# Tuning a minibinder against a bacterial GST C-terminal domain-containing protein

The starting design is a 77-residue, mostly helical minibinder that rests its fourth helix against the target, a bacterial GST C-terminal domain-containing protein.

Target sequence: MHGYVVQWYFDEVGASGPDYYPEPLQAGIDELNERIYRTVNNGVYKSGFATTQEAYRDAVTDLFGTLDLLEERLATRRYLLGTKITEADWRLFTTLVRFDPVYYGHFKCNVRQLVDYPNLWGYTRDLYQHPGIAGTVDIPYIKAHYYGSHETINPYRIVPVGPEIDFTIPHDRSRLSG

Starting design: GEKIELTKEEFDEVLRNMFRLEFKYMGYSDEEIEKKLDSFDKKISIKQFIENQGPLLFLVNFKRNLKKVLKKREERR

Folding the sequences together gives this model.
Amino acid sequence: MHGYVVQWYFDEVGASGPDYYPEPLQAGIDELNERIYRTVNNGVYKSGFATTQEAYRDAVTDLFGTLDLLEERLATRRYLLGTKITEADWRLFTTLVRFDPVYYGHFKCNVRQLVDYPNLWGYTRDLYQHPGIAGTVDIPYIKAHYYGSHETINPYRIVPVGPEIDFTIPHDRSRLSG
Amino acid sequence: GEKIELTKEEFDEVLRNMFRLEFKYMGYSDEEIEKKLDSFDKKISIKQFIENQGPLLFLVNFKRNLKKVLKKREERR
């Protein structure tokens, strides 16, 4: 389980390849990770599981406040810390790739779709299209998991038929590679 | 591909470091985190992480924490 699984995914993402937590960038990565986890990765759950209108509004406000800020940040930077992919990008990616298929509807994160954020949408496609990454994203499985796991939100376990989303659409993010 | 052998103790330490960070992000105190790490089911926790966050992020975080454990191994030699 432990070594075998890690070996396989290293090969798919270039196990001899990039250091996603390089020392000069660690402070920036840690700062982004904290905000992304608090308001985005966990923010979608705070929104979906809120039991008061105020808790929901607070979570959604923080979530989209961060997404709007990151949208602006990515207008001039290919990746969150500049021209190199870091752990912060992969942390954000996990929520972005699930956003329109799951979090928008299932967790009521419905102010704006990922596909309506020009920079975040292109950024997600850029990361998805990196070698080895597409194989880590199984949208039908992800939807089955989420829509089947949360009785208080979706008691009849109905899996929505949409949205149709295509992460393979060409992007122009290489224009930002220094 | 790259293959790194770990003792059971080293593998457990990598996982503890990984999940320590996740629990910190969840807002638990250091004392609460160590108690959770002493009693959590590693297999279930790995499965839940992968289901909710995907295998890519798991591998990225594992690699970072593996480097810490391997550095300790070198320092003991």
């Amino acid at each position: 389980m432990h070594g075998y699984v890690v070996q396989w995914y290293f090969d798919e993402v270039g196990a001899s390849g990039p250091d996603y937590y390089p020392e000069p960038l660690q402070a920036g990565i840690d700062e982004l990770n904290e905000r992304i986890y608090r308001t985005v990765n966990n923010g979608v759950y705070k929104s979906g599981f809120a039991t008061t209108q105020e808790a929901y509004r607070d979570a959604v406000t923080d979530l989209f406040g961060t997404l709007d800020l990151l949208e602006e940040r990515l207008a001039t930077r290919r990746y969150l810390l500049g021209t190199k992919i870091t752990e912060a990008d992969w942390r954000l990616f996990t929520t972005l790739v699930r956003f329109d298929p799951v979090y928008y509807g299932h967790f009521k994160c419905n102010v704006r779709q990922l596909v309506d954020y020009p920079n975040l949408w292109g950024y997600t496609r850029d990361l998805y299209q990196h070698p080895g990454i597409a194989g880590t994203v199984d949208i039908p499985y992800i939807k089955a998991h989420y829509y089947g796991s949360h009785e208080t939100i979706n008691p009849y376990r109905i899996v929505p038929v949409g949205p149709e989303i295509d992460f393979t659409i060409p992007h122009d993010r290489s224009r930002l590679s220094g | 591909g790259e293959k790194i052998e770990l003792t059971k103790e080293e593998f457990d330490e990598v996982l503890r470091n990984m999940f320590r960070l996740e629990f910190k992000y969840m807002g638990y105190s250091d004392e609460e985190i160590e108690k959770k790490l002493d009693s959590f089911d590693k297999k279930i926790s790995i499965k839940q992480f992968i289901e909710n966050q995907g295998p890519l992020l798991f591998l990225v975080n594992f690699k970072r924490n593996l480097k810490k454990v391997l550095k300790k191994r070198e320092e003991r030699r």

From helix 4, binder L56, L57 and V60 gather around target W90, while binder R64 forms a salt bridge with target E87. Helix 3 hydrogen-bonds to target T94, Y141, H145 and Y146. Helix 1 meets target Y37 and R91, and the N-terminal strand touches target Q7.

All structures and binding effects here are a model's plausible guesses, not measurements. Each variant is compared with the baseline, the best design so far, and every swap is in the binder.

## 1. F11→M

What does F11→M do in helix 1?

Prediction: The variant comes out about level, so the baseline stays. Phenylalanine has no stable target contact and methionine only grazes target V6, which suggests little is at stake here.

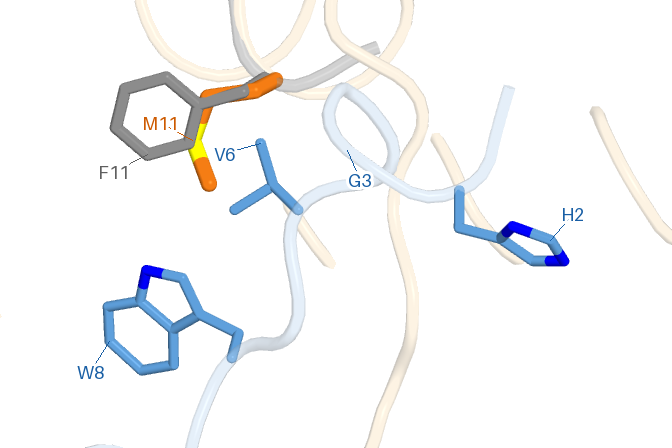
F11→M, with the old side chain in gray, the new in orange, and target H2, G3, V6 and W8 in blue. The close-ups each come from a single predicted structure, whose polar contacts are dashed; the text follows the consensus of the predictions, so the two can differ.

## 2. L56→E

How does L56→E fare in helix 4?

Prediction: It falls far behind. Leucine nestles against target W90, I133 and T136, whereas the glutamate variant cannot be placed reliably. Burying a charge in this largely nonpolar patch is the likely cost.

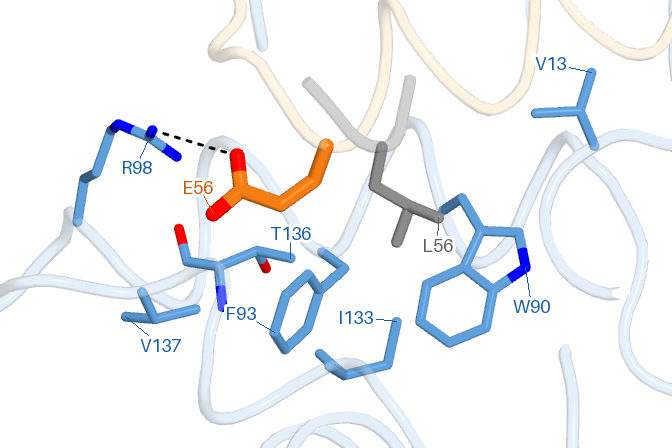
L56→E beside target W90, F93, I133 and T136.

## 3. M26→I

What follows from M26→I in helix 1?

Prediction: This variant comes out behind. Both side chains touch target Y37, and binder Y25 gains a hydrogen bond to target N33, so the contacts do not explain the drop. Isoleucine branches close to the backbone, which may suit the helix less well.

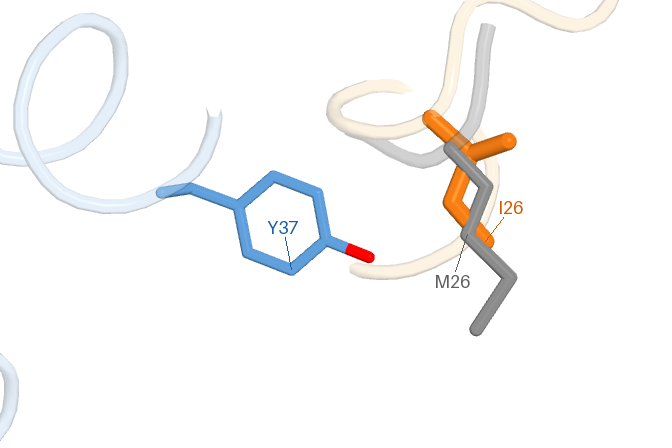
M26→I next to target Y37.

## 4. L59→P

Where does L59→P, in helix 4, leave the design?

Prediction: Far behind the baseline. Leucine leans on target Y9, but with proline no dependable binding arrangement emerges. Proline lacks a backbone amide hydrogen and probably distorts this central helix.

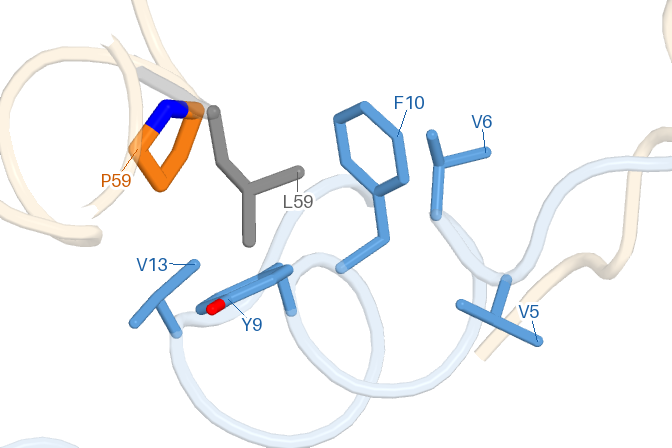
L59→P near target Y9, F10 and V13.

## 5. R64→W

How does R64→W in helix 4 compare?

Prediction: It roughly ties and is not kept. Tryptophan still lies against target Y21 but gives up arginine's hydrogen bond to it and the salt bridge with target E87. Binder N52 also loses its bond to target H145. New contacts may compensate, including a backbone hydrogen bond between binder E2 and target W8.

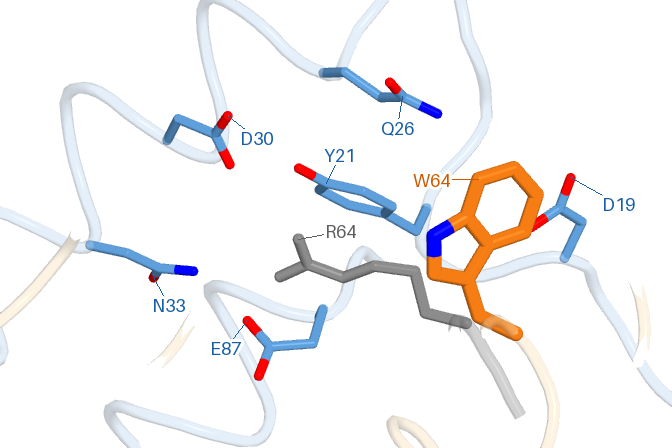
R64→W with target Y21 and E87.

## 6. F11→M + F62→V

What happens with F11→M + F62→V, in helices 1 and 4?

Prediction: Neither design pulls ahead, and the baseline stands. Position 62 lets go of target V6, methionine meets target G3, and the binder shifts. Added contacts, such as binder L59 with target V13 and binder L66 with target F10, may offset the loss.

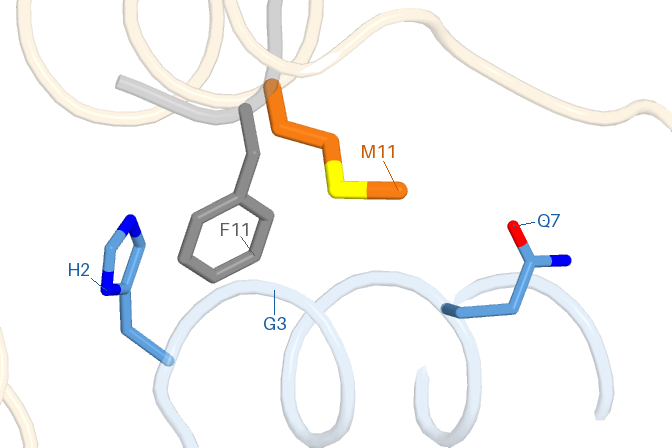
F11→M near target H2, G3 and Q7.

## 7. F11→T + F62→N

What about the polar pair F11→T + F62→N?

Prediction: The result is again about even, leaving the baseline in place. The binder shifts, and threonine touches target V6 while position 62 loses that contact. Neither phenylalanine appears essential in this baseline.

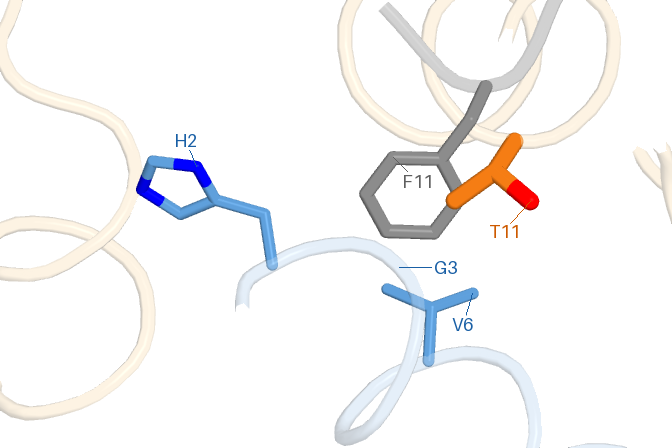
F11→T beside target H2, G3 and V6.

## 8. N52→H + P55→S

What comes of N52→H + P55→S, in helices 3 and 4?

Prediction: The pair lands behind. Histidine rests on target Y45, giving up asparagine's hydrogen bonds to target H145 and Y146. Serine only brushes target T136, where proline sits snugly. Either loss could be responsible.

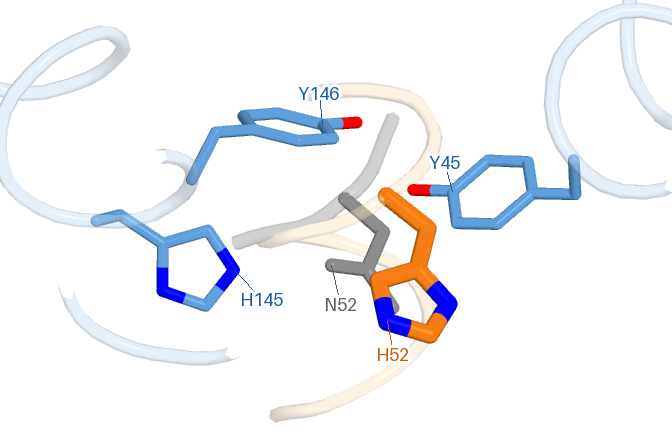
N52→H among target Y45, H145 and Y146.

## 9. M26→L

How does helix 1 take M26→L?

Prediction: The variant finishes about level and is set aside. Leucine keeps the contact with target Y37 and also reaches target N42. It branches farther from the backbone than isoleucine, which may be why it is tolerated.

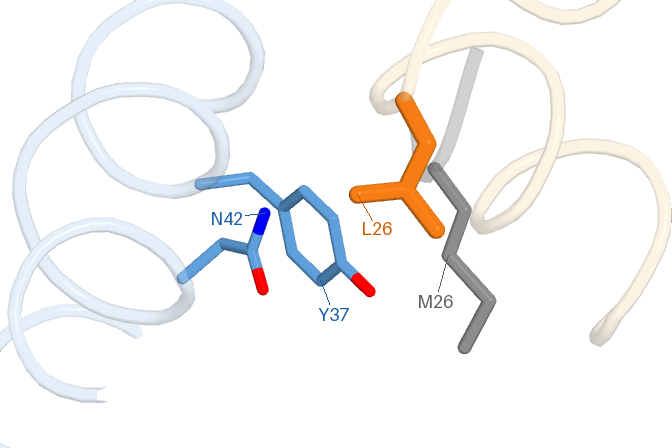
M26→L with target Y37 and N42.

## 10. K63→Q

What is the effect of K63→Q in helix 4?

Prediction: It comes out ahead and becomes the baseline. Lysine hydrogen-bonds to the backbone of target P18, whereas glutamine bonds to the backbone of target V13 and G14 and lies against V13. Its neutral amide can both donate and accept hydrogen bonds, which plausibly suits this loop. Binder E2 also gains hydrogen bonds with target W8 and A15.

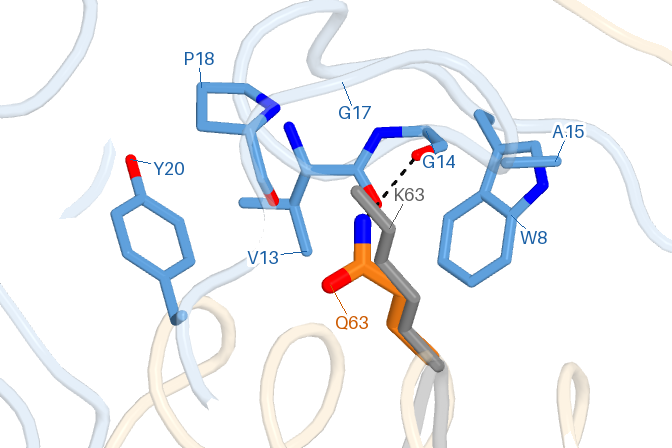
K63→Q alongside target V13, G14 and P18.

## 11. Y25→L

With Q63 in place, what does Y25→L do in helix 1?

Prediction: Little changes, so tyrosine stays. Leucine retains the contacts with target N33 and Y37 but not those with target E34 and R91. The ring's extra reach seems to add little.

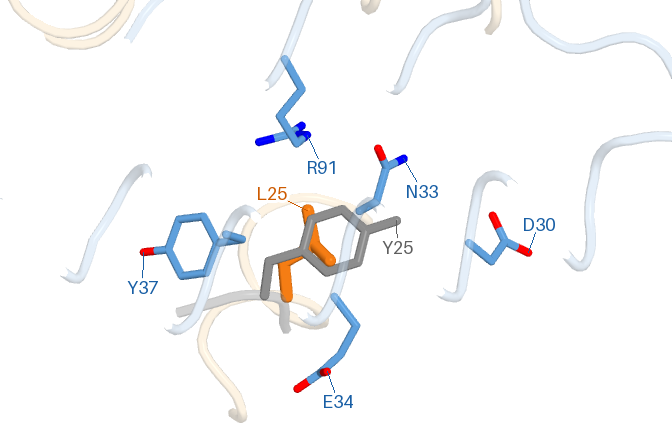
Y25→L facing target N33, E34, Y37 and R91.

## 12. N52→W

How does N52→W fare in helix 3?

Prediction: It ends up behind. Tryptophan spreads across target Y37, N41, N42 and Y45 but forfeits the hydrogen bonds to target H145 and Y146, and the binder's strand loses some packing. As with histidine, a ring seems a poor replacement for asparagine's polar bonds.

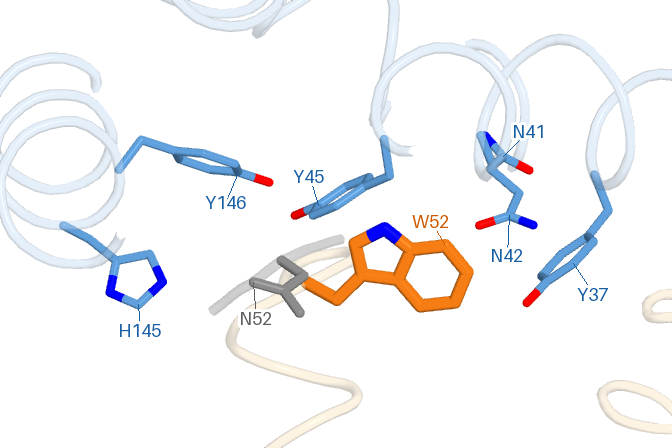
N52→W amid target Y37, N41, N42, Y45, H145 and Y146.

## 13. L66→I

What does L66→I bring to helix 4?

Prediction: The design drops behind the baseline. Leucine presses on target W8, while isoleucine merely skims target V6. Binder E2 also loses its hold on target W8 and A15, suggesting that leucine helps position the target's strand.

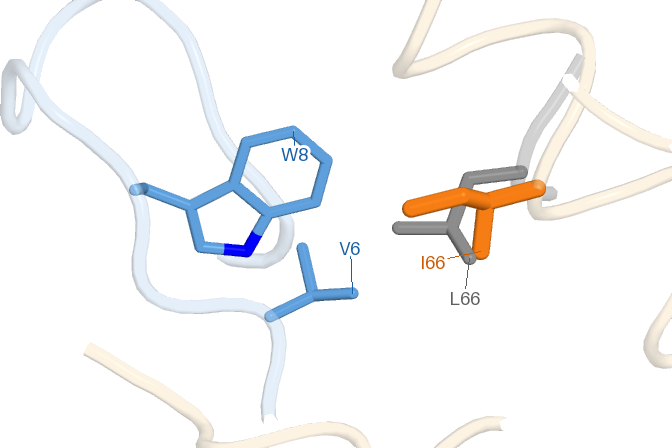
L66→I near target V6 and W8.

## 14. L59→M + N61→L

Where does L59→M + N61→L, in helix 4, put the design?

Prediction: Ahead, and both swaps join the baseline. At position 59, methionine keeps the current contacts with target W8 and V13 but drops target F10. At 61, leucine settles against target E87, which asparagine hardly reaches. Binder K8 gains a backbone bond with target H2, while binder L57 loses touch with target W90. Closer packing at 61 may help, but neither swap is tested alone.

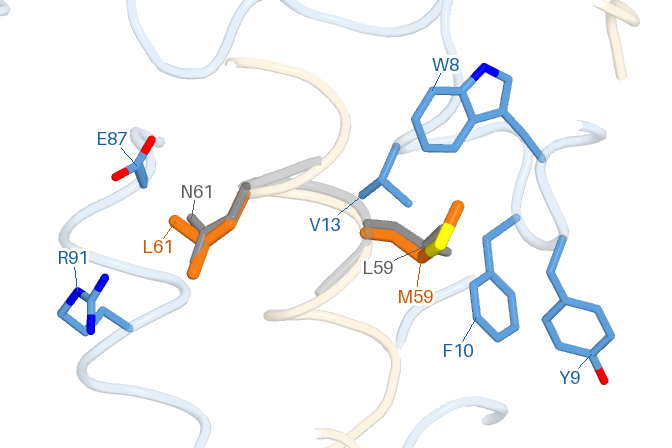
L59→M + N61→L with target W8, F10, V13, E87 and R91.

## 15. L57→A

What follows from L57→A in helix 4?

Prediction: This variant comes out far behind. Leucine lies against target R91, whereas alanine makes no lasting contact. Although binder L61 now reaches R91, the backbone pairing of binder I4, L6 and K8 with target V6, Y4 and H2 disappears. Leucine's bulk may help seat the whole binder.

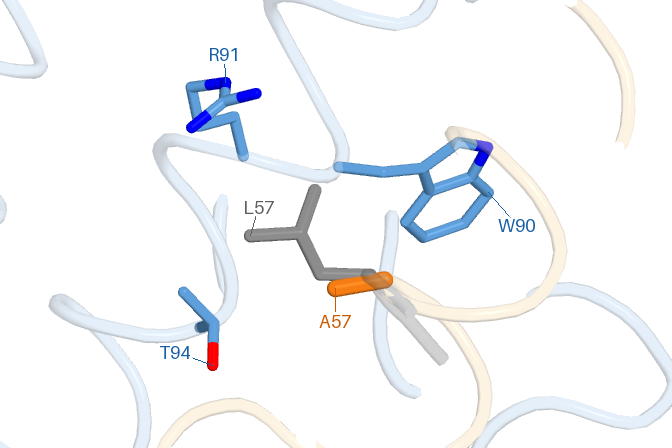
L57→A beside target W90, R91 and T94.

## 16. Y25→L

How does Y25→L compare on the baseline carrying M59, L61 and Q63?

Prediction: It moves ahead and is kept. Leucine now matches tyrosine's contacts with target N33, E34, Y37 and R91. Binder L57 regains target W90 and binder F11 meets target V6, though binder K8 loses its bond with target H2. The same swap only ties in variant 11, so its value appears to depend on the helix 4 changes.

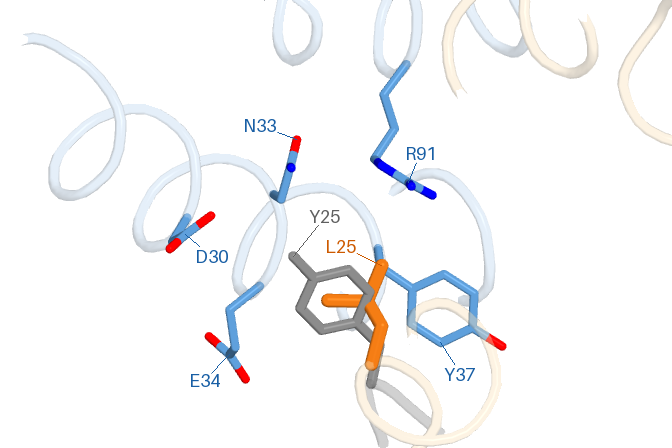
Y25→L among target N33, E34, Y37 and R91.

## 17. M26→Q + E74→D

What happens with M26→Q + E74→D, in helices 1 and 4?

Prediction: The pair runs about even with the baseline, which stays. Glutamine touches target Y37 as methionine does, and neither acid at 74 holds a target contact. Binder E2 picks up target A15 without evident benefit.

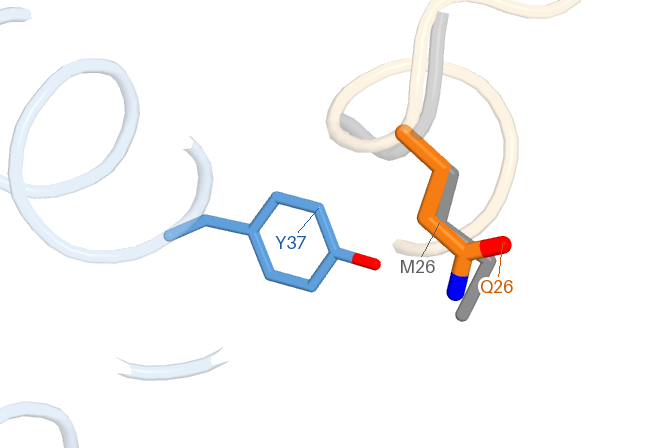
M26→Q next to target Y37.

## The final design and what the target wants

The best design is variant 16, carrying Y25→L + L59→M + N61→L + K63→Q. It comes out far ahead of the start in the prediction, with a confidently modelled interface.

Final design: GEKIELTKEEFDEVLRNMFRLEFKLMGYSDEEIEKKLDSFDKKISIKQFIENQGPLLFMVLFQRNLKKVLKKREERR

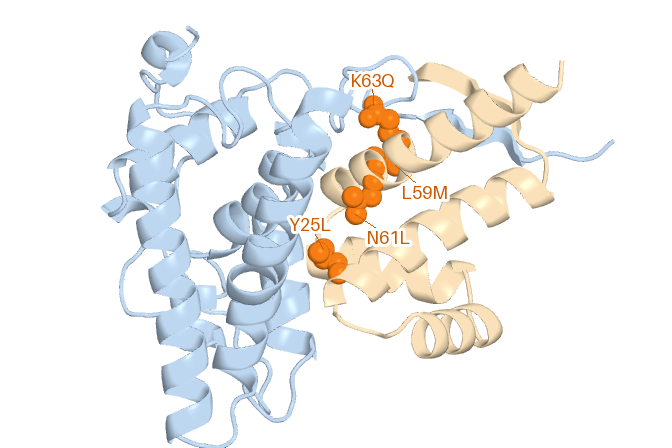
The final complex, with the target in pale blue, the binder in pale orange and the side chains that differ from the start as orange spheres.

The predictions favor a nonpolar face on helix 4, with binder L56, L57 and V60 around target W90, and binder L66 against target W8. Methionine at 59 and leucine at 61 are favored as a pair, and in their company so is leucine at 25.

Around that core, the predictions favor amides: binder N52 bonding to target H145 and Y146, and binder Q63 bonding to the target's loop backbone, at G14 and P18 in the final model. The binder's first strand pairs with target Y4, V6 and W8 through its backbone. Binder positions 11, 62, 64 and 74 tolerate the swaps tried, and 26 accepts leucine or glutamine.

The changes most strongly disfavored are a negative charge at 56, alanine at 57 and proline at 59. Aromatic rings at 52 and isoleucine at 26 or 66 also look best avoided.